Side-chain chemistry of a minibinder against a Streptomyces peptidase inhibitor

A site built mostly from loops poses a mixed chemical problem. Its nonpolar side chains invite burial, but they lie among charged groups and exposed backbone that give up their bonds to water when a binder covers them. The target here, a peptidase inhibitor family I36 protein from Streptomyces, presents such a surface to a helical minibinder of 92 residues.

Target sequence: MRPRDFASGDGSLAAADPCFEGSVHSGWFCAYSGEVYQGDALRWYACGKRSMPWGGYGSWINDQTPGTRATSYNGSGGVPYVTDAPYSYSRSYYWTPVWNIRNC

Starting binder sequence: SLLKTIKKLMKYTEKLADIMAKDIEVLEKKGDNPELLYEVTVMYHKSIVALEFISANKDDTKAKQKQAIKFLIIVNNVAYELIKRFEEYMAQ

Structure prediction before any mutation:
Amino acid sequence: MRPRDFASGDGSLAAADPCFEGSVHSGWFCAYSGEVYQGDALRWYACGKRSMPWGGYGSWINDQTPGTRATSYNGSGGVPYVTDAPYSYSRSYYWTPVWNIRNC
Amino acid sequence: SLLKTIKKLMKYTEKLADIMAKDIEVLEKKGDNPELLYEVTVMYHKSIVALEFISANKDDTKAKQKQAIKFLIIVNNVAYELIKRFEEYMAQ
Repeated sequence: MRPRDFASGDGSLAAADPCFEGSVHSGWFCAYSGEVYQGDALRWYACGKRSMPWGGYGSWINDQTPGTRATSYNGSGGVPYVTDAPYSYSRSYYWTPVWNIRNC
Repeated sequence: SLLKTIKKLMKYTEKLADIMAKDIEVLEKKGDNPELLYEVTVMYHKSIVALEFISANKDDTKAKQKQAIKFLIIVNNVAYELIKRFEEYMAQ
């Protein structure tokens, strides 16, 4: 999967969001700036570590391959949180301590 | 209206989710079909996510309402097929 296949600037539109495009296994991890999957989004398909561009209360969906967990990193290099394996989600997640996310 | 459509779809999604929750309990107790258990469990949770997202957006813009409707239809179709697969499994 390659850059901009997903209407990345649009955020909350469910039809453009692979975490909302309906198959049992999409393969995606999605992080949202707002609660309940609202706002701007960062989305991962390939493994990568990316900086978190927002704080406050957001949300996430882990619809990656079975067993795959996403790791959050704080500003001190610690790991305050690792998600559950798929299918897992949080409708309200506090992003402020999170500086980076590695989806797998 | 789009709101009436959303409310009807949500009620159907809730019904399918209730069925899937019961199917999951049976599959866990029998323990002999981990693939079907996983698939039904994923779809159960996707239906919960869909219901949460739509509850937040049902009084929002038409664009968000239309997207919520599309997602519910997809989730409900997949859930219905999994419930049928469960019934076939139980008939063996």

In the starting design, helix 2 of the binder supplies most of the interface, running across target Val24, Tyr87, Tyr89, Phe20 and Tyr37, while helix 3 reaches target Leu13, Phe20 and Gly22. Each candidate is made from the running best and compared with it. All structures and binding effects come from computation rather than measurement.

1. If E52L is applied to the binder, predicted binding falls sharply. Binder Glu52, on helix 2, forms a hydrogen bond with target Tyr37 and lies against target Arg91. Leucine can neither form that bond nor complement the arginine's positive charge. The loss of an acidic partner for the arginine is a plausible cause, although the variant has no reliably modelled position in which to check this. The starting design remains the running best.

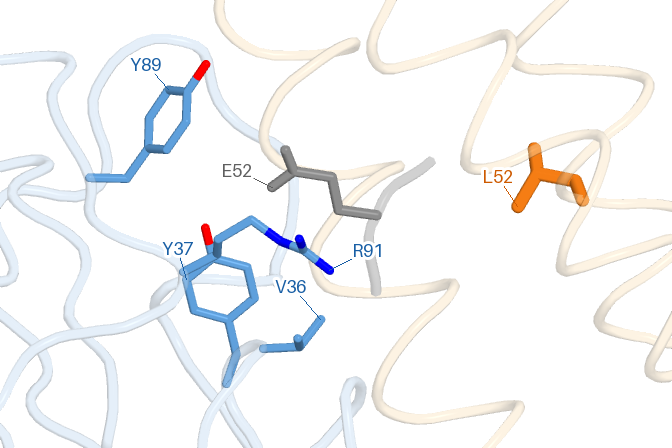
E52L is overlaid on the earlier design's pose beside target Tyr37 and Arg91, with the old side chain gray, the new one orange and target residues blue. Only one of the repeated predictions is pictured each time, with dashes for its possible hydrogen bonds; only those that persist from model to model count as bonds in the text.

2. What K46N and I74L do to predicted binding is weaken it greatly. On helix 2, binder Lys46 forms a salt bridge with target Asp63, hydrogen-bonds to the backbone of target Ser23 and Val24, and rests on target Tyr87. Binder Ile74, on helix 3, covers target Gly22. The shorter, neutral asparagine probably cannot replace the lysine, but the variant's placement is uncertain and the mutations cannot be separated. Neither is kept.

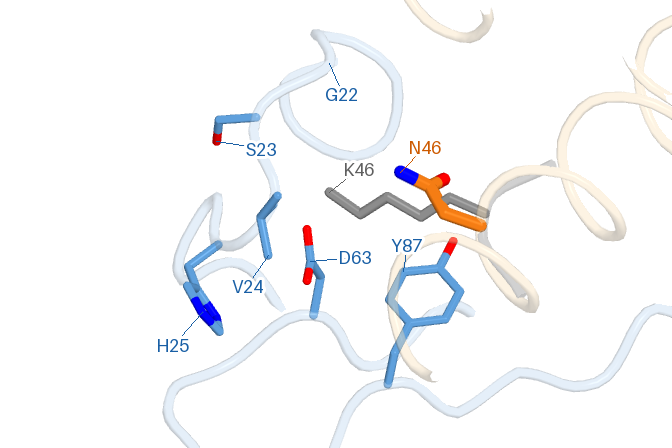
K46N is superimposed on the earlier pose near target Ser23, Val24, Asp63 and Tyr87.

3. A50L greatly strengthens predicted binding to the target. Binder Ala50, on helix 2, has no consistent target contact, whereas leucine reaches the ring of target Phe20. The larger side chain probably fills a gap and buries more nonpolar surface. Nearby, binder Phe53 gains contact with target Gln38, including a hydrogen bond from its own backbone. Binder Glu52 loses its hydrogen bond to target Tyr37, suggesting that this bond is dispensable. The candidate becomes the running best.

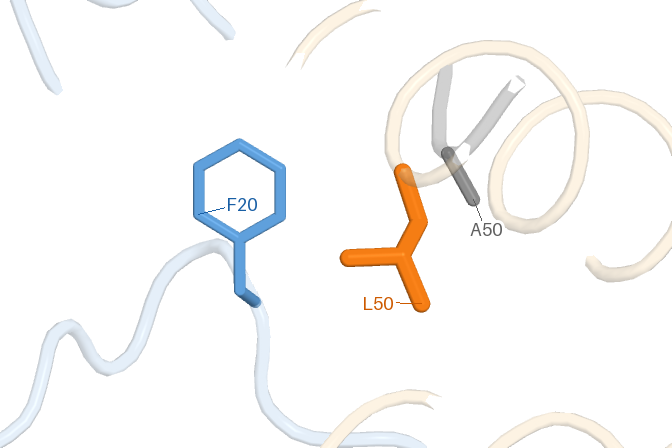
A50L is shown with target Phe20.

4. If Y38H and V49S are introduced, binding is expected to drop steeply. Both lie on helix 2, where binder Tyr38 meets target His25 and binder Val49 sits among target Phe20, Tyr37, Tyr87 and Tyr89. A small, polar serine seems poorly suited to this aromatic cluster. No dependable complex emerges, however, and the histidine may also contribute. Both mutations are discarded.

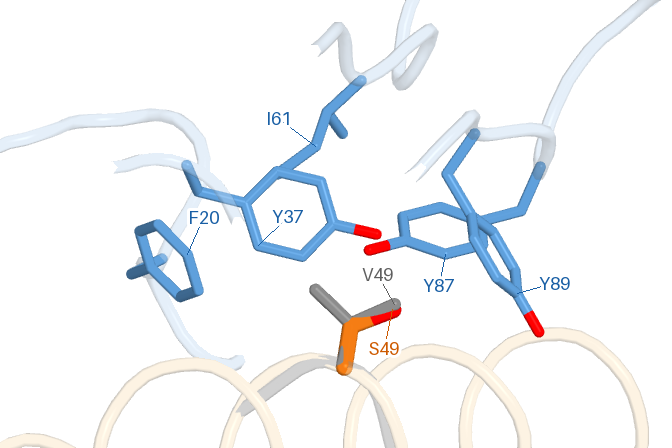
V49S is laid onto the earlier pose among target Phe20, Tyr37, Ile61, Tyr87 and Tyr89.

5. The computed effect of V42Y with K46F is to weaken binding severely. Binder Tyr42, on helix 2, keeps the valine's contacts with target Val24 and Tyr87 and adds hydrogen bonds to target Asp63 and the backbone of target His25. Binder Phe46 still meets target Tyr87 but lacks the lysine's salt bridge and backbone bonding. The binder shifts, and its Ile74 leaves target Gly22. The tyrosine's new bonds apparently cannot offset these changes, and the running best stands.

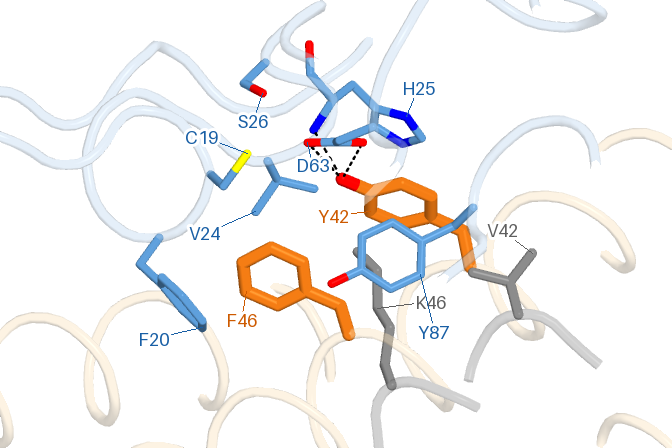
K46F and V42Y appear with target Val24, His25, Asp63 and Tyr87.

6. K46S greatly weakens predicted binding to the target. Serine is uncharged and probably too short to reproduce the links from binder Lys46 to target Asp63, Tyr87 and the Ser23 backbone. The variant cannot be placed with confidence. Because this mutation comes alone, the loss can be assigned to position 46, and the lysine stays.

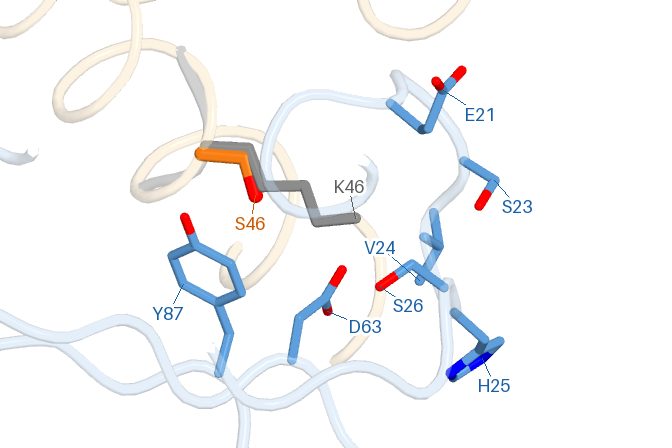
K46S is overlaid on the earlier pose beside target Ser23, Asp63 and Tyr87.

7. If the binder receives Y38I and K46Y, modelled binding goes down sharply. Isoleucine removes the binder ring that lies against target His25, while tyrosine puts a bulky, neutral ring where a flexible cation meets target Asp63. The result fits a need for the lysine's interactions, although either mutation could contribute and the new contacts are uncertain. Neither is carried forward.

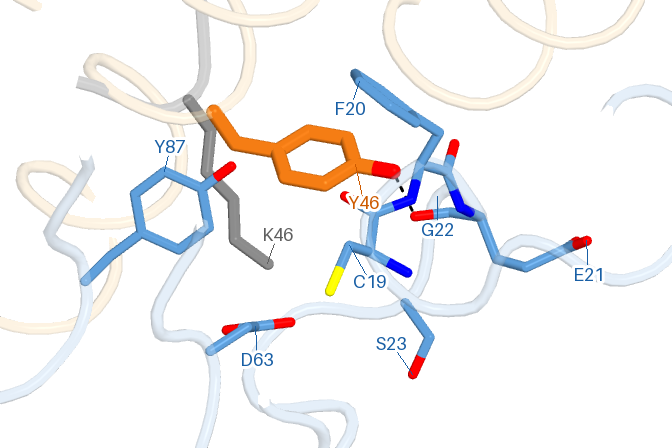
K46Y is shown near target Phe20, Ser23, Asp63 and Tyr87.

8. What K46N and I74V do together is leave predicted binding much weaker. Binder Asn46 retains a hydrogen bond to the backbone of target Ser23 and contact with target Tyr87, but has no salt bridge to target Asp63. Binder Val74, shorter than isoleucine, only grazes target Glu21 and Gly22. Hydrogen bonding without charge may therefore be insufficient at position 46, though looser packing at position 74 could share the responsibility. The running best is unchanged.

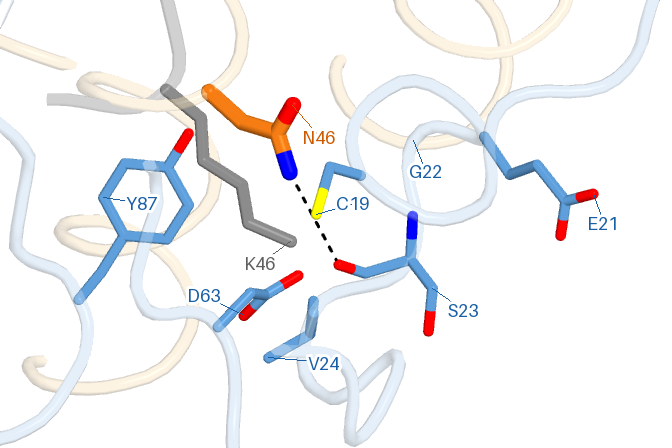
K46N appears with target Gly22, Ser23, Asp63 and Tyr87.

9. F71Y with I74S strengthens predicted binding to the target. Both mutations lie on helix 3. Binder Tyr71 preserves the phenylalanine's contact with target Phe20, extends to target Ala16 and Asp17, and hydrogen-bonds to the latter's backbone. Binder Ser74 exchanges nonpolar contact with target Gly22 for a hydrogen bond to its backbone, and binder Tyr38 gains contact with target Pro66. Hydroxyl groups appear to suit this exposed loop backbone, although their separate contributions are unknown. Both mutations enter the running best.

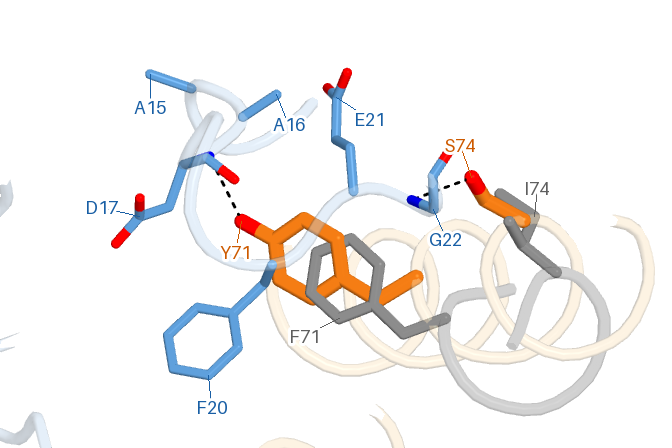
F71Y and I74S are shown with target Ala16, Asp17, Phe20 and Gly22.

10. If M43I and N57S are applied, predicted binding stays roughly flat. At binder position 43 on helix 2, isoleucine rests against target Val24 as methionine does. In the binder loop that follows, Ser57 only brushes target Gln38, like the asparagine it replaces. The similar contacts fit the similar outcome, and this candidate is not adopted.

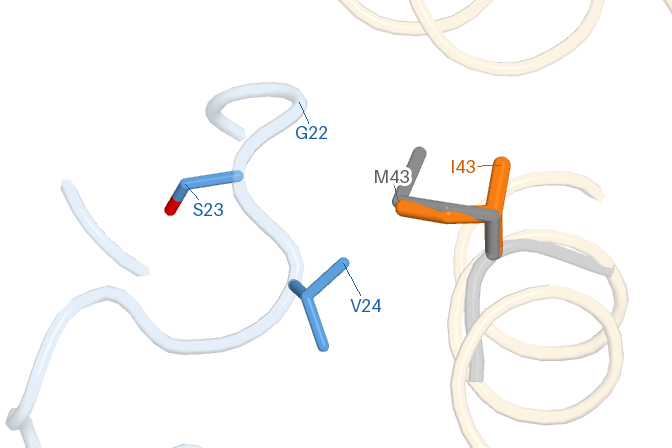
M43I appears beside target Gly22, Ser23 and Val24.

11. The modelled effect of K46I and L50Q is a large loss of binding. Binder Ile46 keeps contact with target Tyr87 but gives up the bonds to target Asp63 and to the backbone of target Glu21 and Ser23. Binder Gln50 stays against target Phe20 and adds a hydrogen bond to its backbone. Elsewhere, binder Glu39 and Ala56 part from target Val24 and Val36 respectively, and binder Ser74 loses its bond to target Gly22. These losses seem to outweigh the added bond, and the running best keeps Lys46 and Leu50.

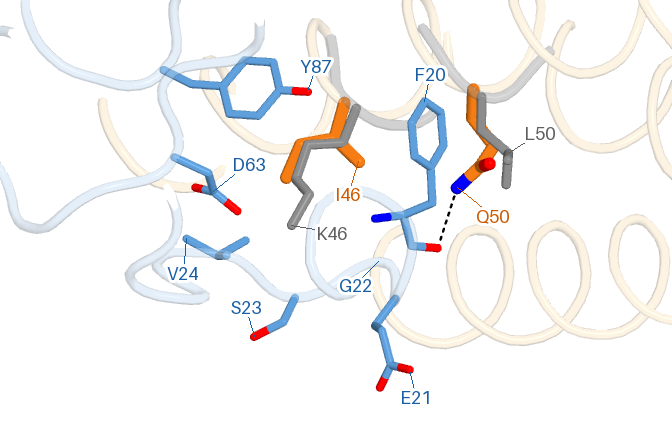
K46I and L50Q are shown with target Phe20, Glu21, Ser23, Asp63 and Tyr87.

12. L50M with S74T leaves predicted binding essentially unchanged. Binder Met50 covers target Phe20 as leucine does, suggesting that either sizeable nonpolar side chain can serve. Binder Thr74 touches target Gly22 without the serine's hydrogen bond, and binder Met43 loses contact with target Val24. Neither lost interaction appears essential in this combination, although opposing effects could cancel. The running best stands.

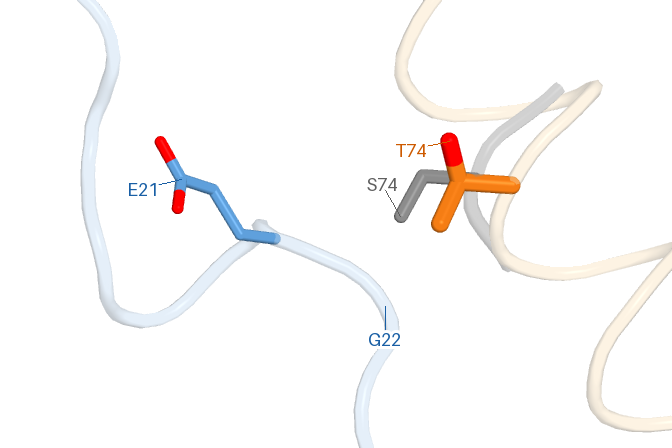
S74T appears beside target Glu21 and Gly22.

13. If K46R and Y71A are introduced, computed binding falls steeply. Binder Arg46 preserves the salt bridge to target Asp63, the contact with target Tyr87 and the backbone bonds, which now extend to target Val24. Binder Ala71 loses the tyrosine's interactions with target Ala16, Asp17 and Phe20 and scarcely reaches target Leu13. The missing ring is the more evident explanation, but a cost from the bulkier arginine cannot be excluded. Both mutations are set aside.

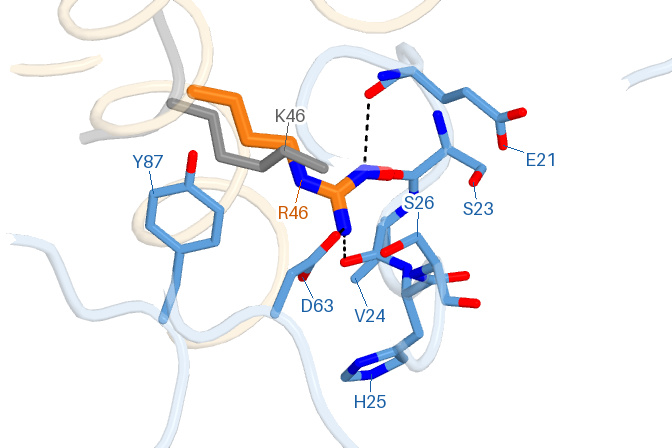
K46R is shown with target Glu21, Ser23, Val24, Asp63 and Tyr87.

14. What A56N and V78Q do to predicted binding is leave it about as it is. Binder position 56, at the end of helix 2, still meets target Val36, and position 78, on helix 3, still meets target Gly22. Binder Met43 also gains contact with that glycine. The mutated positions seem to tolerate polar amides without profiting from them, and neither change is retained.

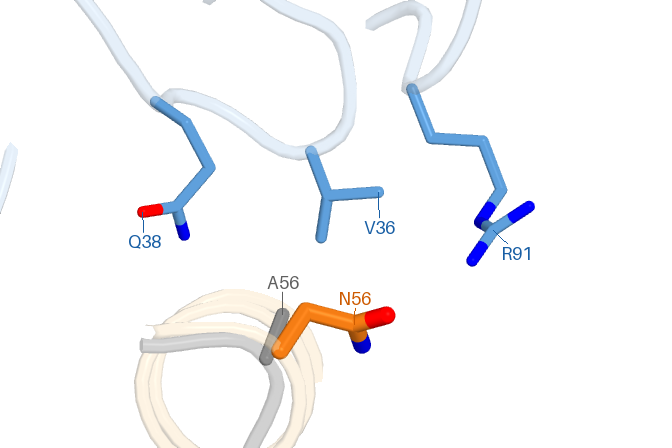
A56N appears near target Val36, Gln38 and Arg91.

15. N57S with D59L strengthens modelled binding to the target. In the loop between helices 2 and 3, binder Ser57 hydrogen-bonds to target Gln38, which the asparagine only skims. Binder Leu59 reaches target Leu13, whereas the aspartate has no stable partner. Binder Phe53 gains contact with target Ser12 and Leu13, and binder Lys64 with target Asp10. Since N57S brings no evident gain in candidate 10, the new leucine contact may help seat the loop, but D59L is not tested alone. Both mutations join the running best.

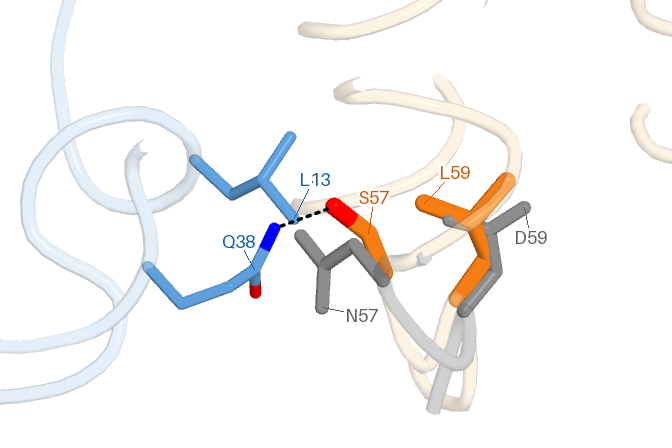
N57S and D59L are shown with target Leu13 and Gln38.

16. If K46L and S74Y are applied to the binder, binding is predicted to go down. Binder Leu46 maintains contact with target Tyr87 but forfeits the lysine's salt bridge and backbone bonds. Binder Tyr74 leans on target Glu21 in place of the serine's bond to target Gly22, and binder Leu59 separates from target Leu13. The decline is milder than in the other candidates that replace Lys46, a difference the contacts do not clearly explain. Neither mutation is kept.

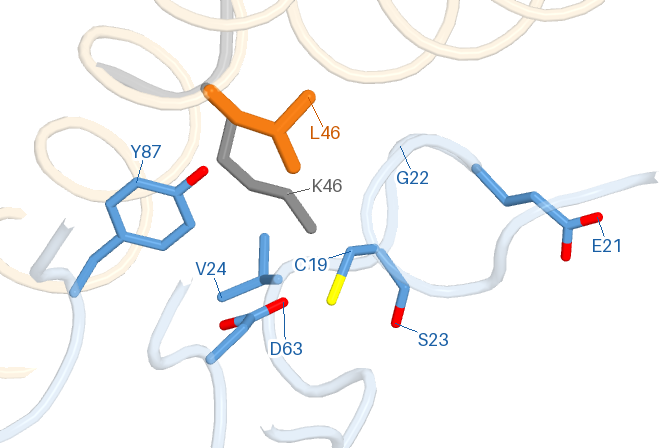
K46L appears with target Glu21, Ser23, Asp63 and Tyr87.

The best design overall is candidate 15. It carries A50L, N57S, D59L, F71Y and I74S, and is predicted to bind far better than the starting design, with a confidently modelled interface.

Final binder sequence: SLLKTIKKLMKYTEKLADIMAKDIEVLEKKGDNPELLYEVTVMYHKSIVLLEFISASKLDTKAKQKQAIKYLISVNNVAYELIKRFEEYMAQ

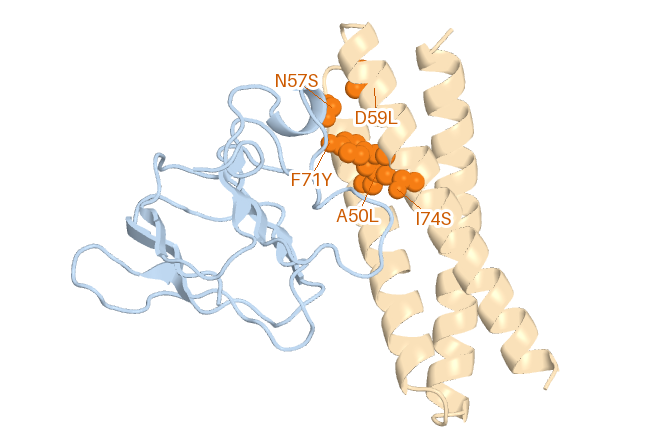
The whole final complex is shown with the target pale blue, the binder pale orange and the side chains that differ from the start as orange spheres.

Against this target, the predictions favor a long, positively charged side chain at binder position 46, where lysine pairs with target Asp63 and bonds to the neighbouring loop backbone. Beside it they favor a nonpolar face, formed by binder Val49, Leu50 and Phe53, over the aromatic cluster around target Phe20 and Tyr37. Leucine at position 50 is the only gain isolated to a single mutation, and methionine appears tolerated there. Glutamate is preferred to leucine at binder position 52, and forms a salt bridge with target Arg91 in the final model.

Around this centre, the predictions favor binder Tyr71 with a small hydroxyl-bearing residue at position 74 along the target's loop backbone, and binder Ser57 with Leu59 facing target Gln38 and Leu13. Both preferences rest on paired mutations. Binder positions 43, 56 and 78 seem permissive for the substitutions examined. The changes to avoid are neutral replacements for binder Lys46, a leucine in place of Glu52 and, on the less direct evidence of paired mutations, a small polar residue at position 49 or removal of the ring at position 71.